# Computational notebook: a nanobody against M protein from Helicobacter pylori

## The target and its site

The target was M protein from Helicobacter pylori, a bacterium that colonizes the human stomach; the sequence used may be only one domain of it. The binder was a nanobody, a single antibody domain that makes most of its contacts through three loops, CDR1, CDR2 and CDR3. Structures and outcomes alike were computed, not measured: each change in binding reflects how a structure prediction model rated that variant's interface.

Target sequence: MLENDKQVLNNEKIELSNDITKLTAEKDDLLKTKENLTKEKENLNTDLSNAKNEASQTSQKLKDLQQKHAPYDKLEKLYAVFLEVKECLIFGFVKDTHNAMDLIGYVLSDSKYYVEEFYRKTQQELMNKNSDKGEKLVALFDLLFECIKDKKFKRLETLSSYNSACITLYPEQSSTGNIQRVVLRGYSYNDKIMPSIVDMGG

Starting nanobody: QVQLQESGGGLVQAGGSLRLSCAASGSISDDALMGWYRQAPGKQRELVAVIWEGKTNYADSVKGRFTISRDNAKNTVYLQMDSLRPEDTAVYYCNANPLTIKGEEYWGQGTQVTVSS

Structure prediction before any mutation:
Amino acid sequence: MLENDKQVLNNEKIELSNDITKLTAEKDDLLKTKENLTKEKENLNTDLSNAKNEASQTSQKLKDLQQKHAPYDKLEKLYAVFLEVKECLIFGFVKDTHNAMDLIGYVLSDSKYYVEEFYRKTQQELMNKNSDKGEKLVALFDLLFECIKDKKFKRLETLSSYNSACITLYPEQSSTGNIQRVVLRGYSYNDKIMPSIVDMGG
Amino acid sequence: QVQLQESGGGLVQAGGSLRLSCAASGSISDDALMGWYRQAPGKQRELVAVIWEGKTNYADSVKGRFTISRDNAKNTVYLQMDSLRPEDTAVYYCNANPLTIKGEEYWGQGTQVTVSS
């Protein structure tokens, strides 16, 4: 009886020792797995940081390139629009205008006079229902006005309702209520207004 | 301060003529936008004619029958109305817009035009 009890306890001791060995091996494997996952996480964080930096640098290069070319885009557009409508212009300098800088230079030589004359020609052509030159002259006027540095010139604000600084595109249109479209934004020179030309619909 | 006074309205038979005058008291720039508007009973006020720096525009309903003109020396705007129709019956208002940054606009009190059939 006593010898039998010793044998059972020894067998249980061996079995527990084997269980401890298996659990220790499993613990060591899990520690290795944890270490590998930690390294992988660190590498992914580094890759993410590098990708974010590259995206930021690319975005800044695009922005810098766009700013460098913006002035030339406007000048190129200005001259292209001028070529489309030059036959509507009766200025002596038209024949001597070969680029955007020529055009700007001539307009600035007497900006009060030429801006008024461009406005009047644009209004005249907008009323010509047989021509699309009026809208192109509006585009030319808008681009030229941006080139004027004389602070006596100010562009009128765009409003949604007809007011005393507006005239209608066509004489039969209502002069009360909401503006359907501002066809040509007016401007002031000192205290005098050249009114906005608006389409009231109809 | 500018005040506008219309005159020349009245009763006329269809096919007849009237000449409206609008005299300005006070100083109005020669390059002010001037015009005639009309309002028939129950209708909105509508543009009839405008004159600005020698250029004239007319509502389609009056083209060929009405003529706007301006005498800057007399500070007066005219509307010659020919071939009048009963549909032209309205109160006619003179308008002056100096086109300044103050945004001021002046109206007359109106003159009645009645065209009988």

Residues are numbered sequentially along each chain, not by an antibody scheme.

The target site combines three surfaces. A helix presents Tyr119, Arg120, Gln123 and Met127. A strand carries Lys192, Ile193 and Met194, with Ile167 and Ser188 on neighboring strands. Loops supply Asn163, Ser164, Ala165, Pro171, Glu172, Ser175, Asn190, Asp191 and Pro195. The site is therefore largely greasy, with charges at Arg120, Glu172, Asp191 and Lys192.

In the starting model, CDR3 of the binder lay along the target strand. Binder Leu99 and Ile101 paired backbone to backbone with target Ile193 and Asp191, and the side chain of binder Asn97 hydrogen-bonded to the backbone of target Ser164. From CDR2, binder Trp52 covered target Tyr119, Met194 and Pro195, while binder Glu53 formed a salt bridge with target Arg120. Binder Asp31, in CDR1, formed another with target Lys192. This design was the first incumbent.

## Trial 1: Thr100Ile

The first mutation fell in CDR3, between the two binder residues that pair with the target strand. Thr100 itself made only slight contact with target Asp191 and Ile193. Predicted affinity decreased sharply with isoleucine, and the incumbent stayed. The model could not settle on a reliable placement for the variant. Isoleucine swaps a polar side chain for a greasy one, but the old contacts were too slight to explain so large a loss.

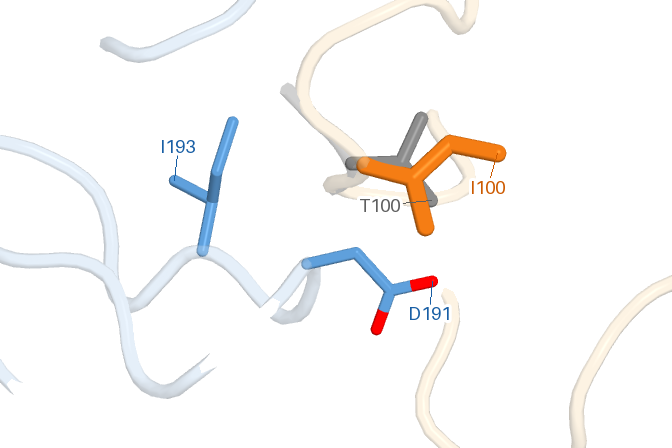
Close-up of Thr100Ile, with the old side chain gray, the new one orange, and target residues Asp191 and Ile193 blue. Only one of the repeated predictions is pictured each time, with dashes for its possible hydrogen bonds; the text follows the consensus of the predictions, so the two can differ.

## Trial 2: Asn97Asp

Asn97 sits early in CDR3, where its side chain hydrogen-bonded to the backbone of target Ser164. The mutation to aspartate kept the size nearly constant but replaced a neutral amide with a negative charge. It was predicted to be strongly deleterious, so asparagine was retained. No dependable pose emerged for the variant. Probably the charged group could not replace the amide in that hydrogen bond.

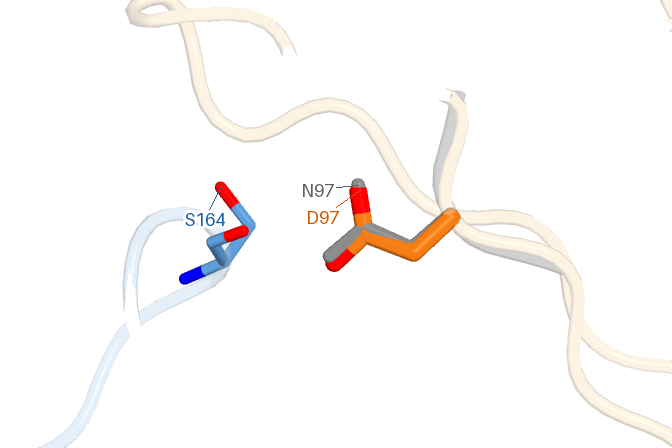
Close-up of Asn97Asp, laid onto the earlier design's pose, with target residue Ser164.

## Trial 3: Gly103Leu

Gly103, late in CDR3, had no side chain to offer, though its backbone hydrogen-bonded to target Ser164. The mutation to leucine was expected to enhance affinity, and the variant became the new incumbent. Leu103 kept the backbone hydrogen bond and added side-chain packing against target Ala165. The likely benefit was a greasy contact where there had been none.

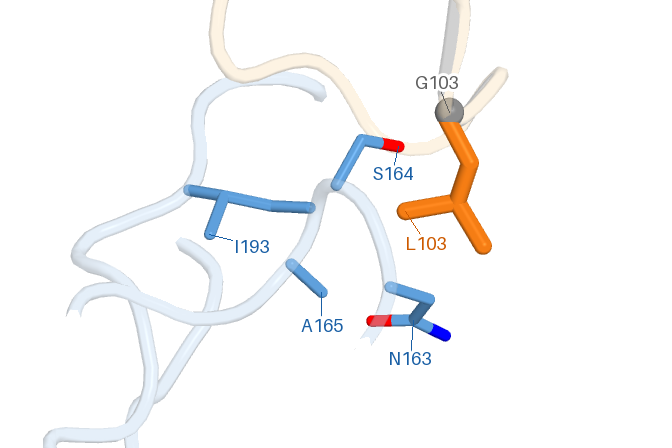
Close-up of Gly103Leu, with target residues Asn163, Ser164, Ala165 and Ile193.

## Trial 4: Asn97Thr

This trial returned to binder Asn97 and its side-chain hydrogen bond to the backbone of target Ser164, this time testing threonine. Predicted affinity was far lower, and the incumbent was unchanged. Again the model gave no trustworthy placement. Threonine is neutral but shorter than asparagine, so it may not have reached the same partner. Together with the aspartate result, this suggests that both the length and the amide matter here.

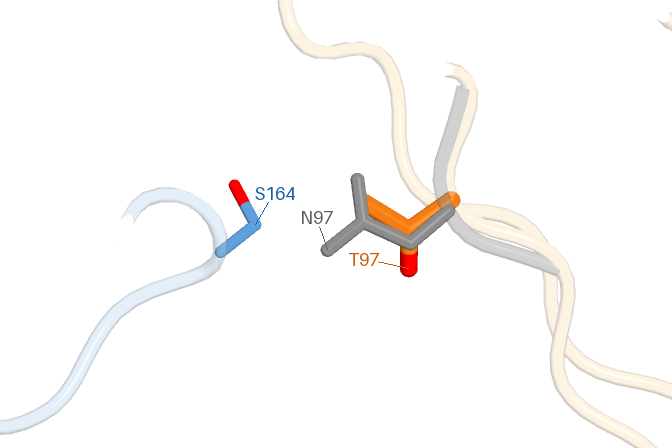
Close-up of Asn97Thr, laid onto the earlier design's pose, with target residue Ser164.

## Trial 5: Leu103Tyr

The recently introduced Leu103 packed on target Ala165, and its backbone hydrogen-bonded to target Ser164. The mutation tried a larger, aromatic side chain with a hydroxyl. It was expected to reduce affinity, and Leu103 stayed. Tyr103 touched both Ala165 and Ile193 of the target, and binder Ser29 gained a hydrogen bond to target Lys192, but the backbone hydrogen bond to Ser164 disappeared. The bulkier ring may have fitted less well despite its wider contact.

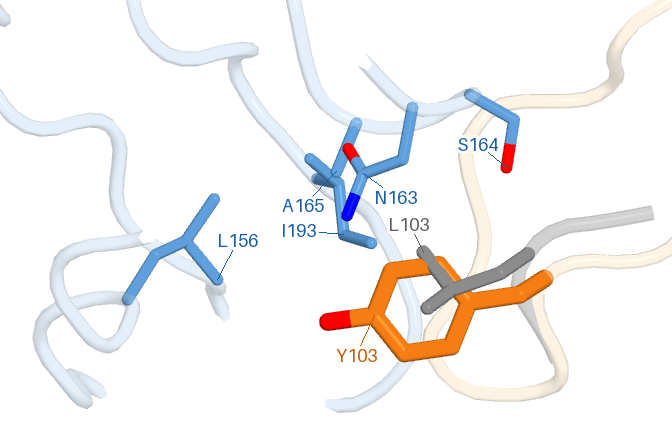
Close-up of Leu103Tyr, with target residues Leu156, Asn163, Ser164, Ala165 and Ile193.

## Trial 6: Ala59His

Ala59, at the end of CDR2, made only marginal contact with target Pro171. Histidine brought a longer, polar ring to the same position. Predicted affinity increased, and the mutation was carried forward. His59 now packed against target Glu172. A plausible reason is that a polar side chain, able to carry positive charge, suits an acidic neighbor better than a small methyl group does.

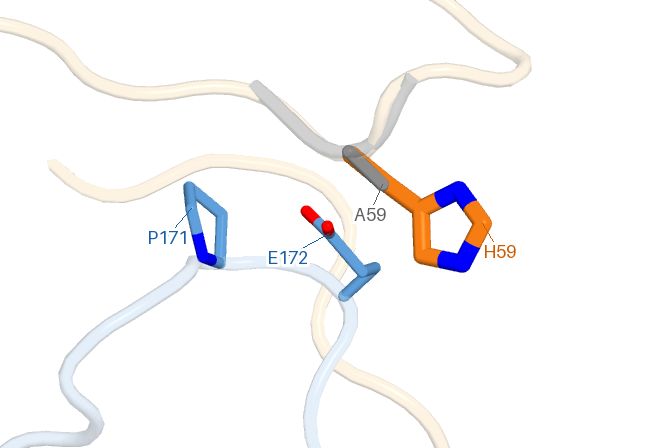
Close-up of Ala59His, with target residues Pro171 and Glu172.

## Trial 7: Trp52Phe

Trp52 in CDR2 packed on target Tyr119, Met194 and Pro195, bridging the helix and the strand end. The mutation kept an aromatic ring but made it smaller. The change was predicted to be severely deleterious, and tryptophan remained in the incumbent. The variant had no pose the model could support with confidence. Phenylalanine probably left part of this greasy surface uncovered; aromatic character alone did not suffice.

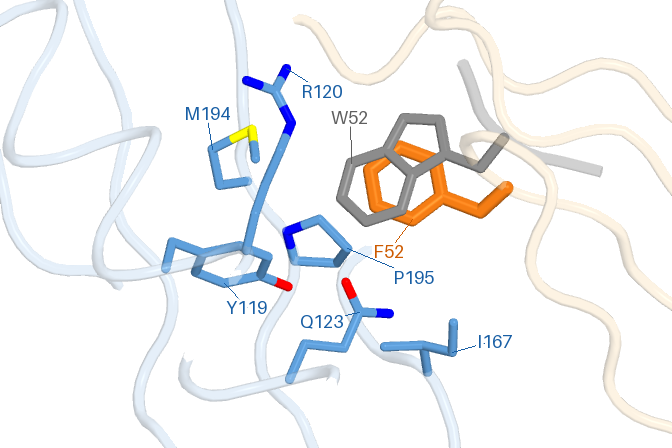
Close-up of Trp52Phe, with target residues Tyr119, Arg120, Gln123, Ile167, Met194 and Pro195.

## Trial 8: Leu99Trp

Leu99, in the middle of CDR3, paired with target Ile193 through a backbone-to-backbone hydrogen bond, while its side chain packed on Ile193 and Pro195. Tryptophan offered a much larger greasy surface. Predicted affinity fell steeply, so the incumbent was kept. The binding arrangement could no longer be predicted with confidence. The likeliest reason is size: a wide double ring may not fit where leucine did.

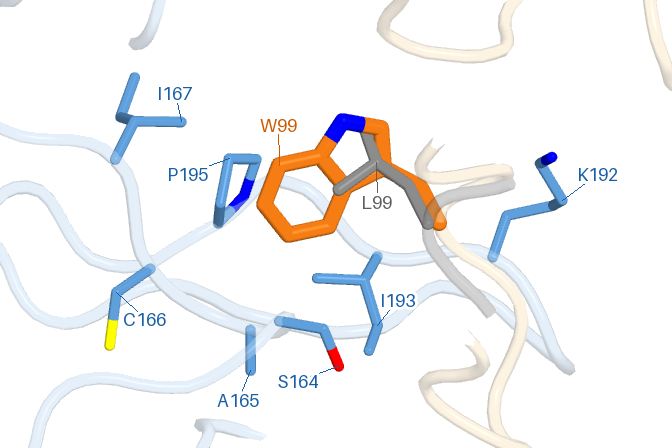
Close-up of Leu99Trp, laid onto the earlier design's pose, with target residues Ser164, Ala165, Cys166, Ile167, Lys192, Ile193 and Pro195.

## Trial 9: Leu99Pro

The same binder residue was tested with proline, against the same starting contacts: the backbone pairing with target Ile193 and the packing on Ile193 and Pro195. This mutation, too, was expected to reduce affinity greatly, and Leu99 was retained. The model found no convincing placement. Proline is rigid and lacks a backbone N–H, so it may have disturbed the pairing between the chains.

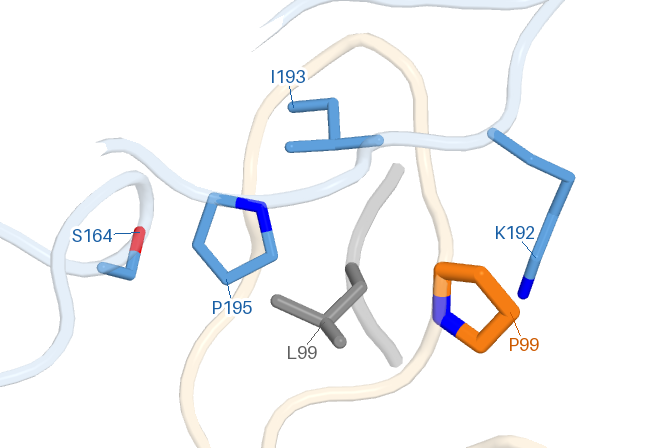
Close-up of Leu99Pro, laid onto the earlier design's pose, with target residues Ser164, Lys192, Ile193 and Pro195.

## Trial 10: Glu105His

Glu105, near the end of CDR3, was only lightly in contact with target Ser164 in the incumbent. Histidine removed its negative charge and introduced a ring. The mutation was predicted to be highly deleterious and was not adopted. Confidence in the complex was lost. Such a light contact does not account for the size of the drop, so the cause remains open.

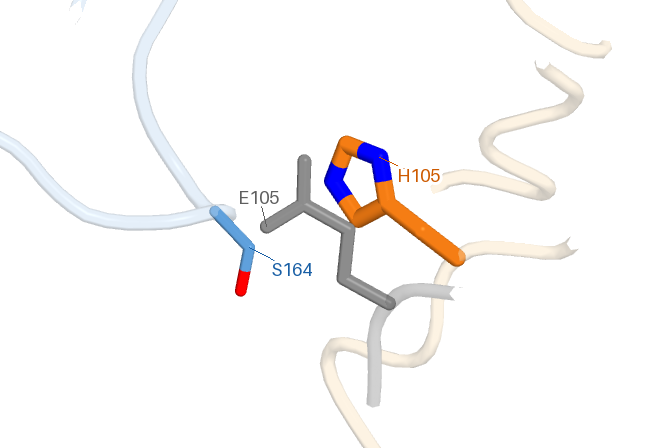
Close-up of Glu105His, with target residue Ser164.

## Trial 11: Ile101Phe

Ile101 in CDR3 made a backbone-to-backbone hydrogen bond with target Asp191, and its side chain packed on Asp191 and Ile193. Phenylalanine kept the greasy character but added a flat, bulkier ring. Predicted affinity was much lower, and isoleucine stayed in place. The variant's pose was unreliable. The larger ring may have been hard to accommodate beside the paired strand.

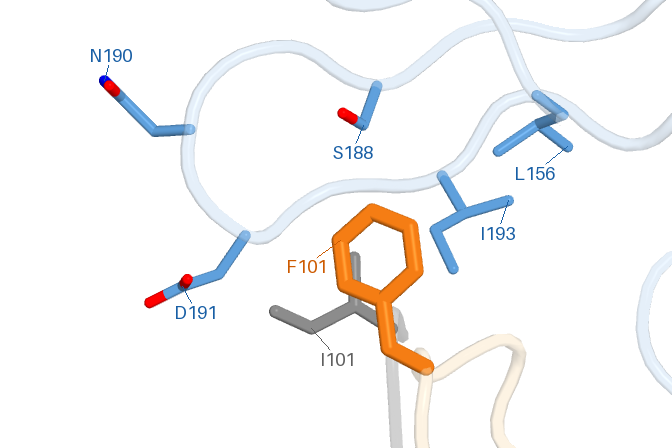
Close-up of Ile101Phe, with target residues Leu156, Ser188, Asn190, Asp191 and Ile193.

## Trial 12: Glu53Lys

Glu53 in CDR2 formed a salt bridge with target Arg120, although target Glu116, of like charge, was also close. The mutation to lysine reversed the binder's charge. A large loss of affinity was predicted, and the incumbent kept Glu53. The model could not place the variant with any certainty. Lysine would be expected to repel Arg120, and its possible attraction to Glu116 evidently did not compensate.

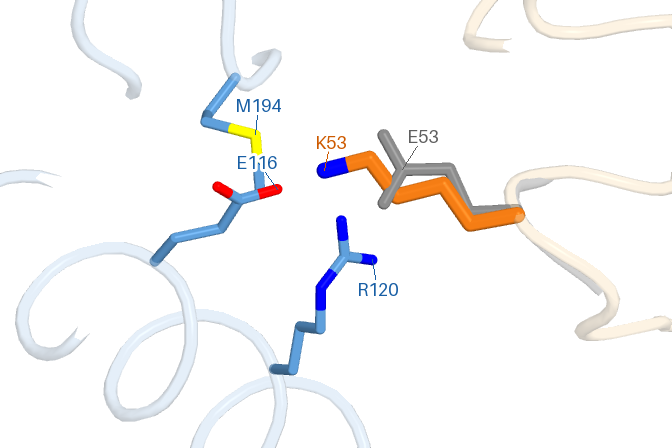
Close-up of Glu53Lys, laid onto the earlier design's pose, with target residues Glu116, Arg120 and Met194.

## Trial 13: Glu104Lys

Glu104 in CDR3 had no more than a glancing contact with target Ser164. As in the previous trial, lysine replaced a negative charge with a positive one. The mutation was expected to reduce affinity drastically and was left behind. No firm pose resulted. The contacts do not explain why a residue so little engaged with the target should be so sensitive.

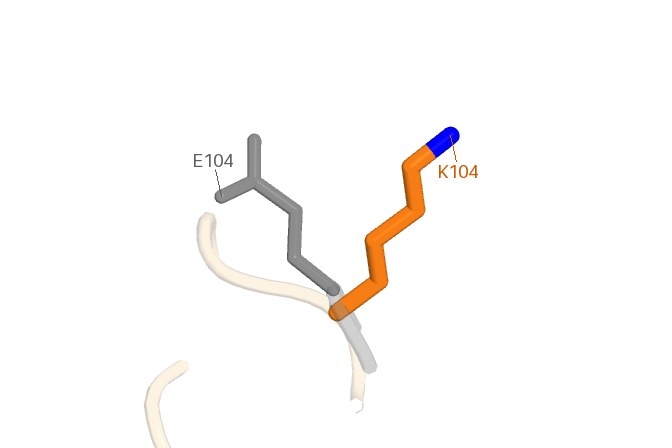
Close-up of Glu104Lys, with no target residue close enough to be drawn.

## Trial 14: Glu53Tyr

Binder Glu53 was tested again, with its salt bridge to target Arg120 and its like-charged neighbor Glu116 still in place. Tyrosine replaced the charge with a neutral aromatic ring. This was predicted to be beneficial, and Tyr53 entered the incumbent. The new side chain packed on Arg120, and the backbone of binder Asp60 gained a hydrogen bond to target Glu172. An aromatic ring can pack well on arginine, and losing the negative charge also removed the conflict with Glu116.

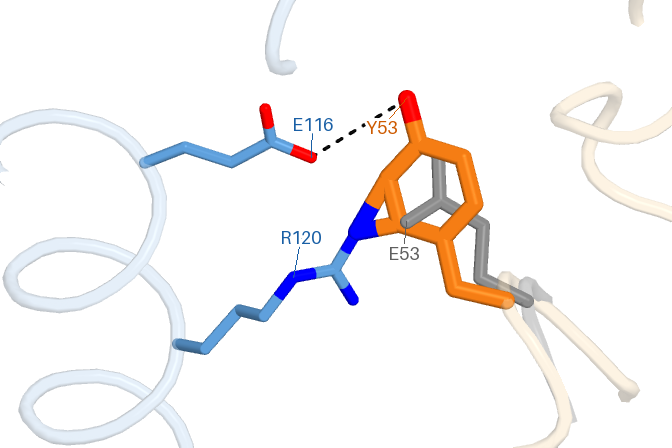
Close-up of Glu53Tyr, with target residues Glu116 and Arg120.

## Trial 15: His59Ala

This mutation reversed the earlier change at position 59, removing the histidine that packed on target Glu172. Predicted affinity decreased, so His59 was kept. Ala59 had no lasting contact with the target, and neighboring Asp60 lost both its backbone hydrogen bond to Glu172 and its packing there. The likely reason is that alanine is too short to engage Glu172, in line with the gain seen when histidine was introduced.

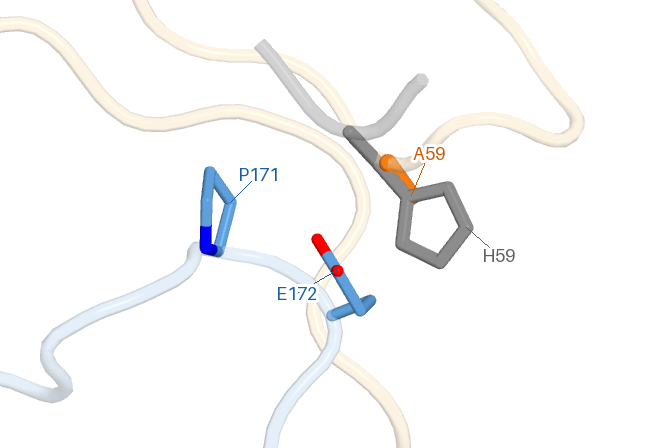
Close-up of His59Ala, with target residues Pro171 and Glu172.

## Trial 16: Pro98Leu

Pro98 lies in CDR3 between binder Asn97 and Leu99, and its backbone hydrogen-bonded to target Lys192. Leucine replaced the rigid ring with a flexible greasy side chain. The mutation was expected to enhance affinity, and it was carried forward. The hydrogen bond to Lys192 remained, while binder Asn57 lost its packing on target Met127. No new contact explains the gain; relief from proline's rigidity is one possibility.

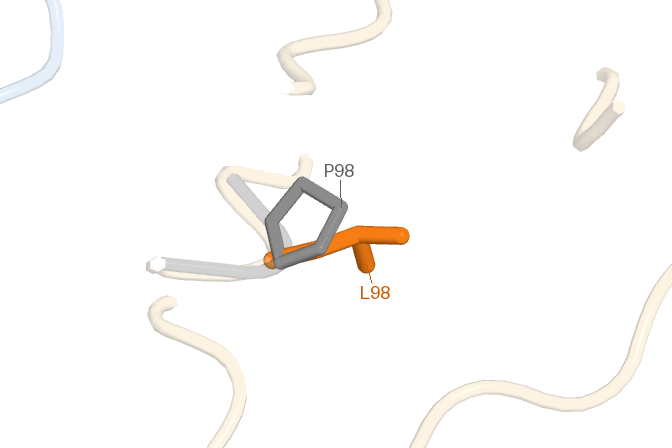
Close-up of Pro98Leu, with no target residue close enough to be drawn.

## Trial 17: Leu99Tyr

Binder Leu99 still paired with the backbone of target Ile193 and packed on Ile193 and Pro195. Tyrosine was the third replacement tested there. Predicted affinity dropped by a wide margin, and leucine held its place. The model again failed to give a credible pose. As with tryptophan, an aromatic side chain was probably too large for the space.

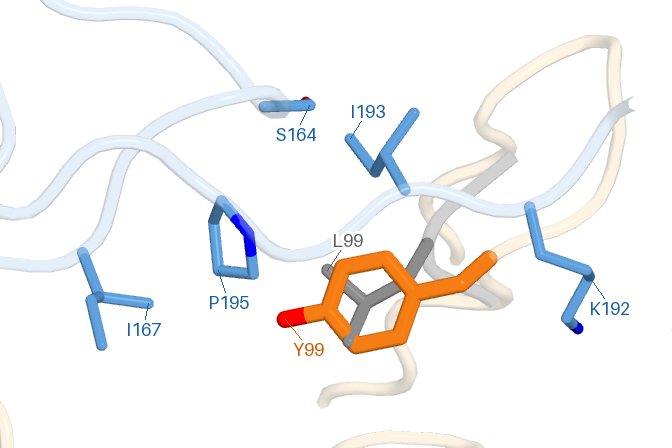
Close-up of Leu99Tyr, laid onto the earlier design's pose, with target residues Ser164, Ile167, Lys192, Ile193 and Pro195.

## Trial 18: Tyr58Phe

Tyr58 in CDR2 lay at the edge of the interface, only just reaching target Pro171 and Glu172. Phenylalanine differs from it by a single missing hydroxyl. The mutation was predicted to be roughly neutral, and the incumbent kept Tyr58. Phe58 retained a slight contact with Pro171 but not with Glu172, which suggests that the hydroxyl contributed little.

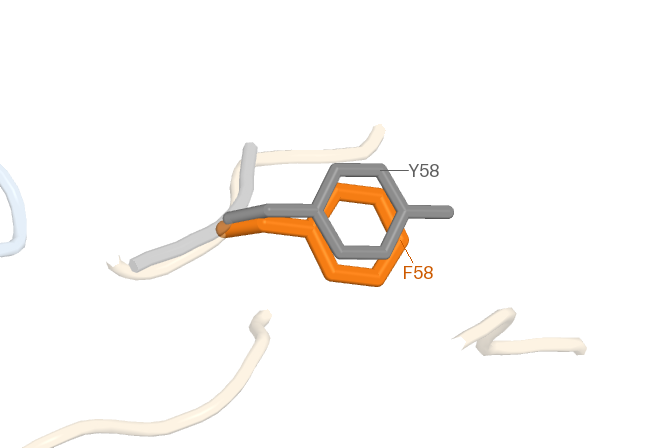
Close-up of Tyr58Phe, with no target residue close enough to be drawn.

## The final design

The last incumbent, and the best design overall, carried Gly103Leu, Ala59His, Glu53Tyr and Pro98Leu. Its predicted affinity was far higher than that of the starting nanobody, and its modelled interface was confident.

Final nanobody: QVQLQESGGGLVQAGGSLRLSCAASGSISDDALMGWYRQAPGKQRELVAVIWYGKTNYHDSVKGRFTISRDNAKNTVYLQMDSLRPEDTAVYYCNANLLTIKLEEYWGQGTQVTVSS

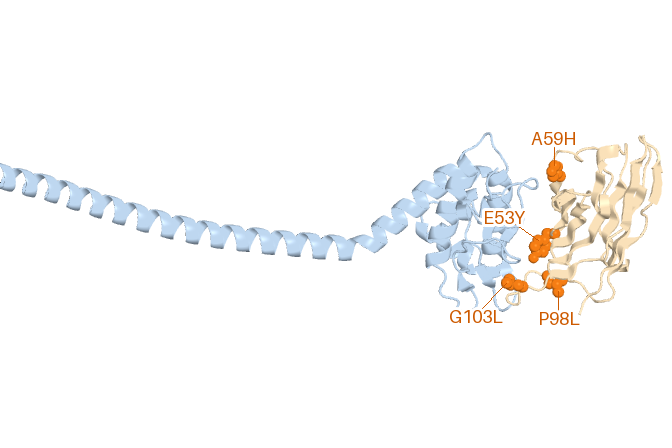
The whole final complex, with the target pale blue, the binder pale orange, and the side chains that differ from the start shown as orange spheres.

## What this target wants from a binder

The predictions favor a CDR3 that pairs with the target strand and fills its greasy surroundings without excess bulk. Leucine at binder position 99 and isoleucine at 101 meet that need beside target Ile193 and Asp191. Larger aromatics failed at both positions, and proline failed at 99. Position 97 wants asparagine, whose side chain reaches the backbone of target Ser164; neither aspartate nor threonine substituted for it.

At position 103, leucine was favored over both glycine and tyrosine, probably for its compact packing near target Ala165. Its backbone hydrogen bond to Ser164 is absent from the final model, so that bond seems less essential than the packing. Leucine also improved on proline at 98, for reasons the contacts leave unclear.

In CDR2, position 52 wants the full breadth of tryptophan across target Tyr119, Met194 and Pro195. Position 53, facing target Arg120, favors tyrosine over glutamate, and lysine should be avoided. Position 59 favors a side chain such as histidine that can reach target Glu172; alanine is too short.

Binder Asp31 keeps its salt bridge with target Lys192, and Leu47 its packing on Pro171, though neither was varied. Thr100, Glu104 and Glu105 are best left alone: the one replacement tried at each was predicted to be very costly, even though their contacts were slight. Position 58 appears more tolerant, at least of phenylalanine.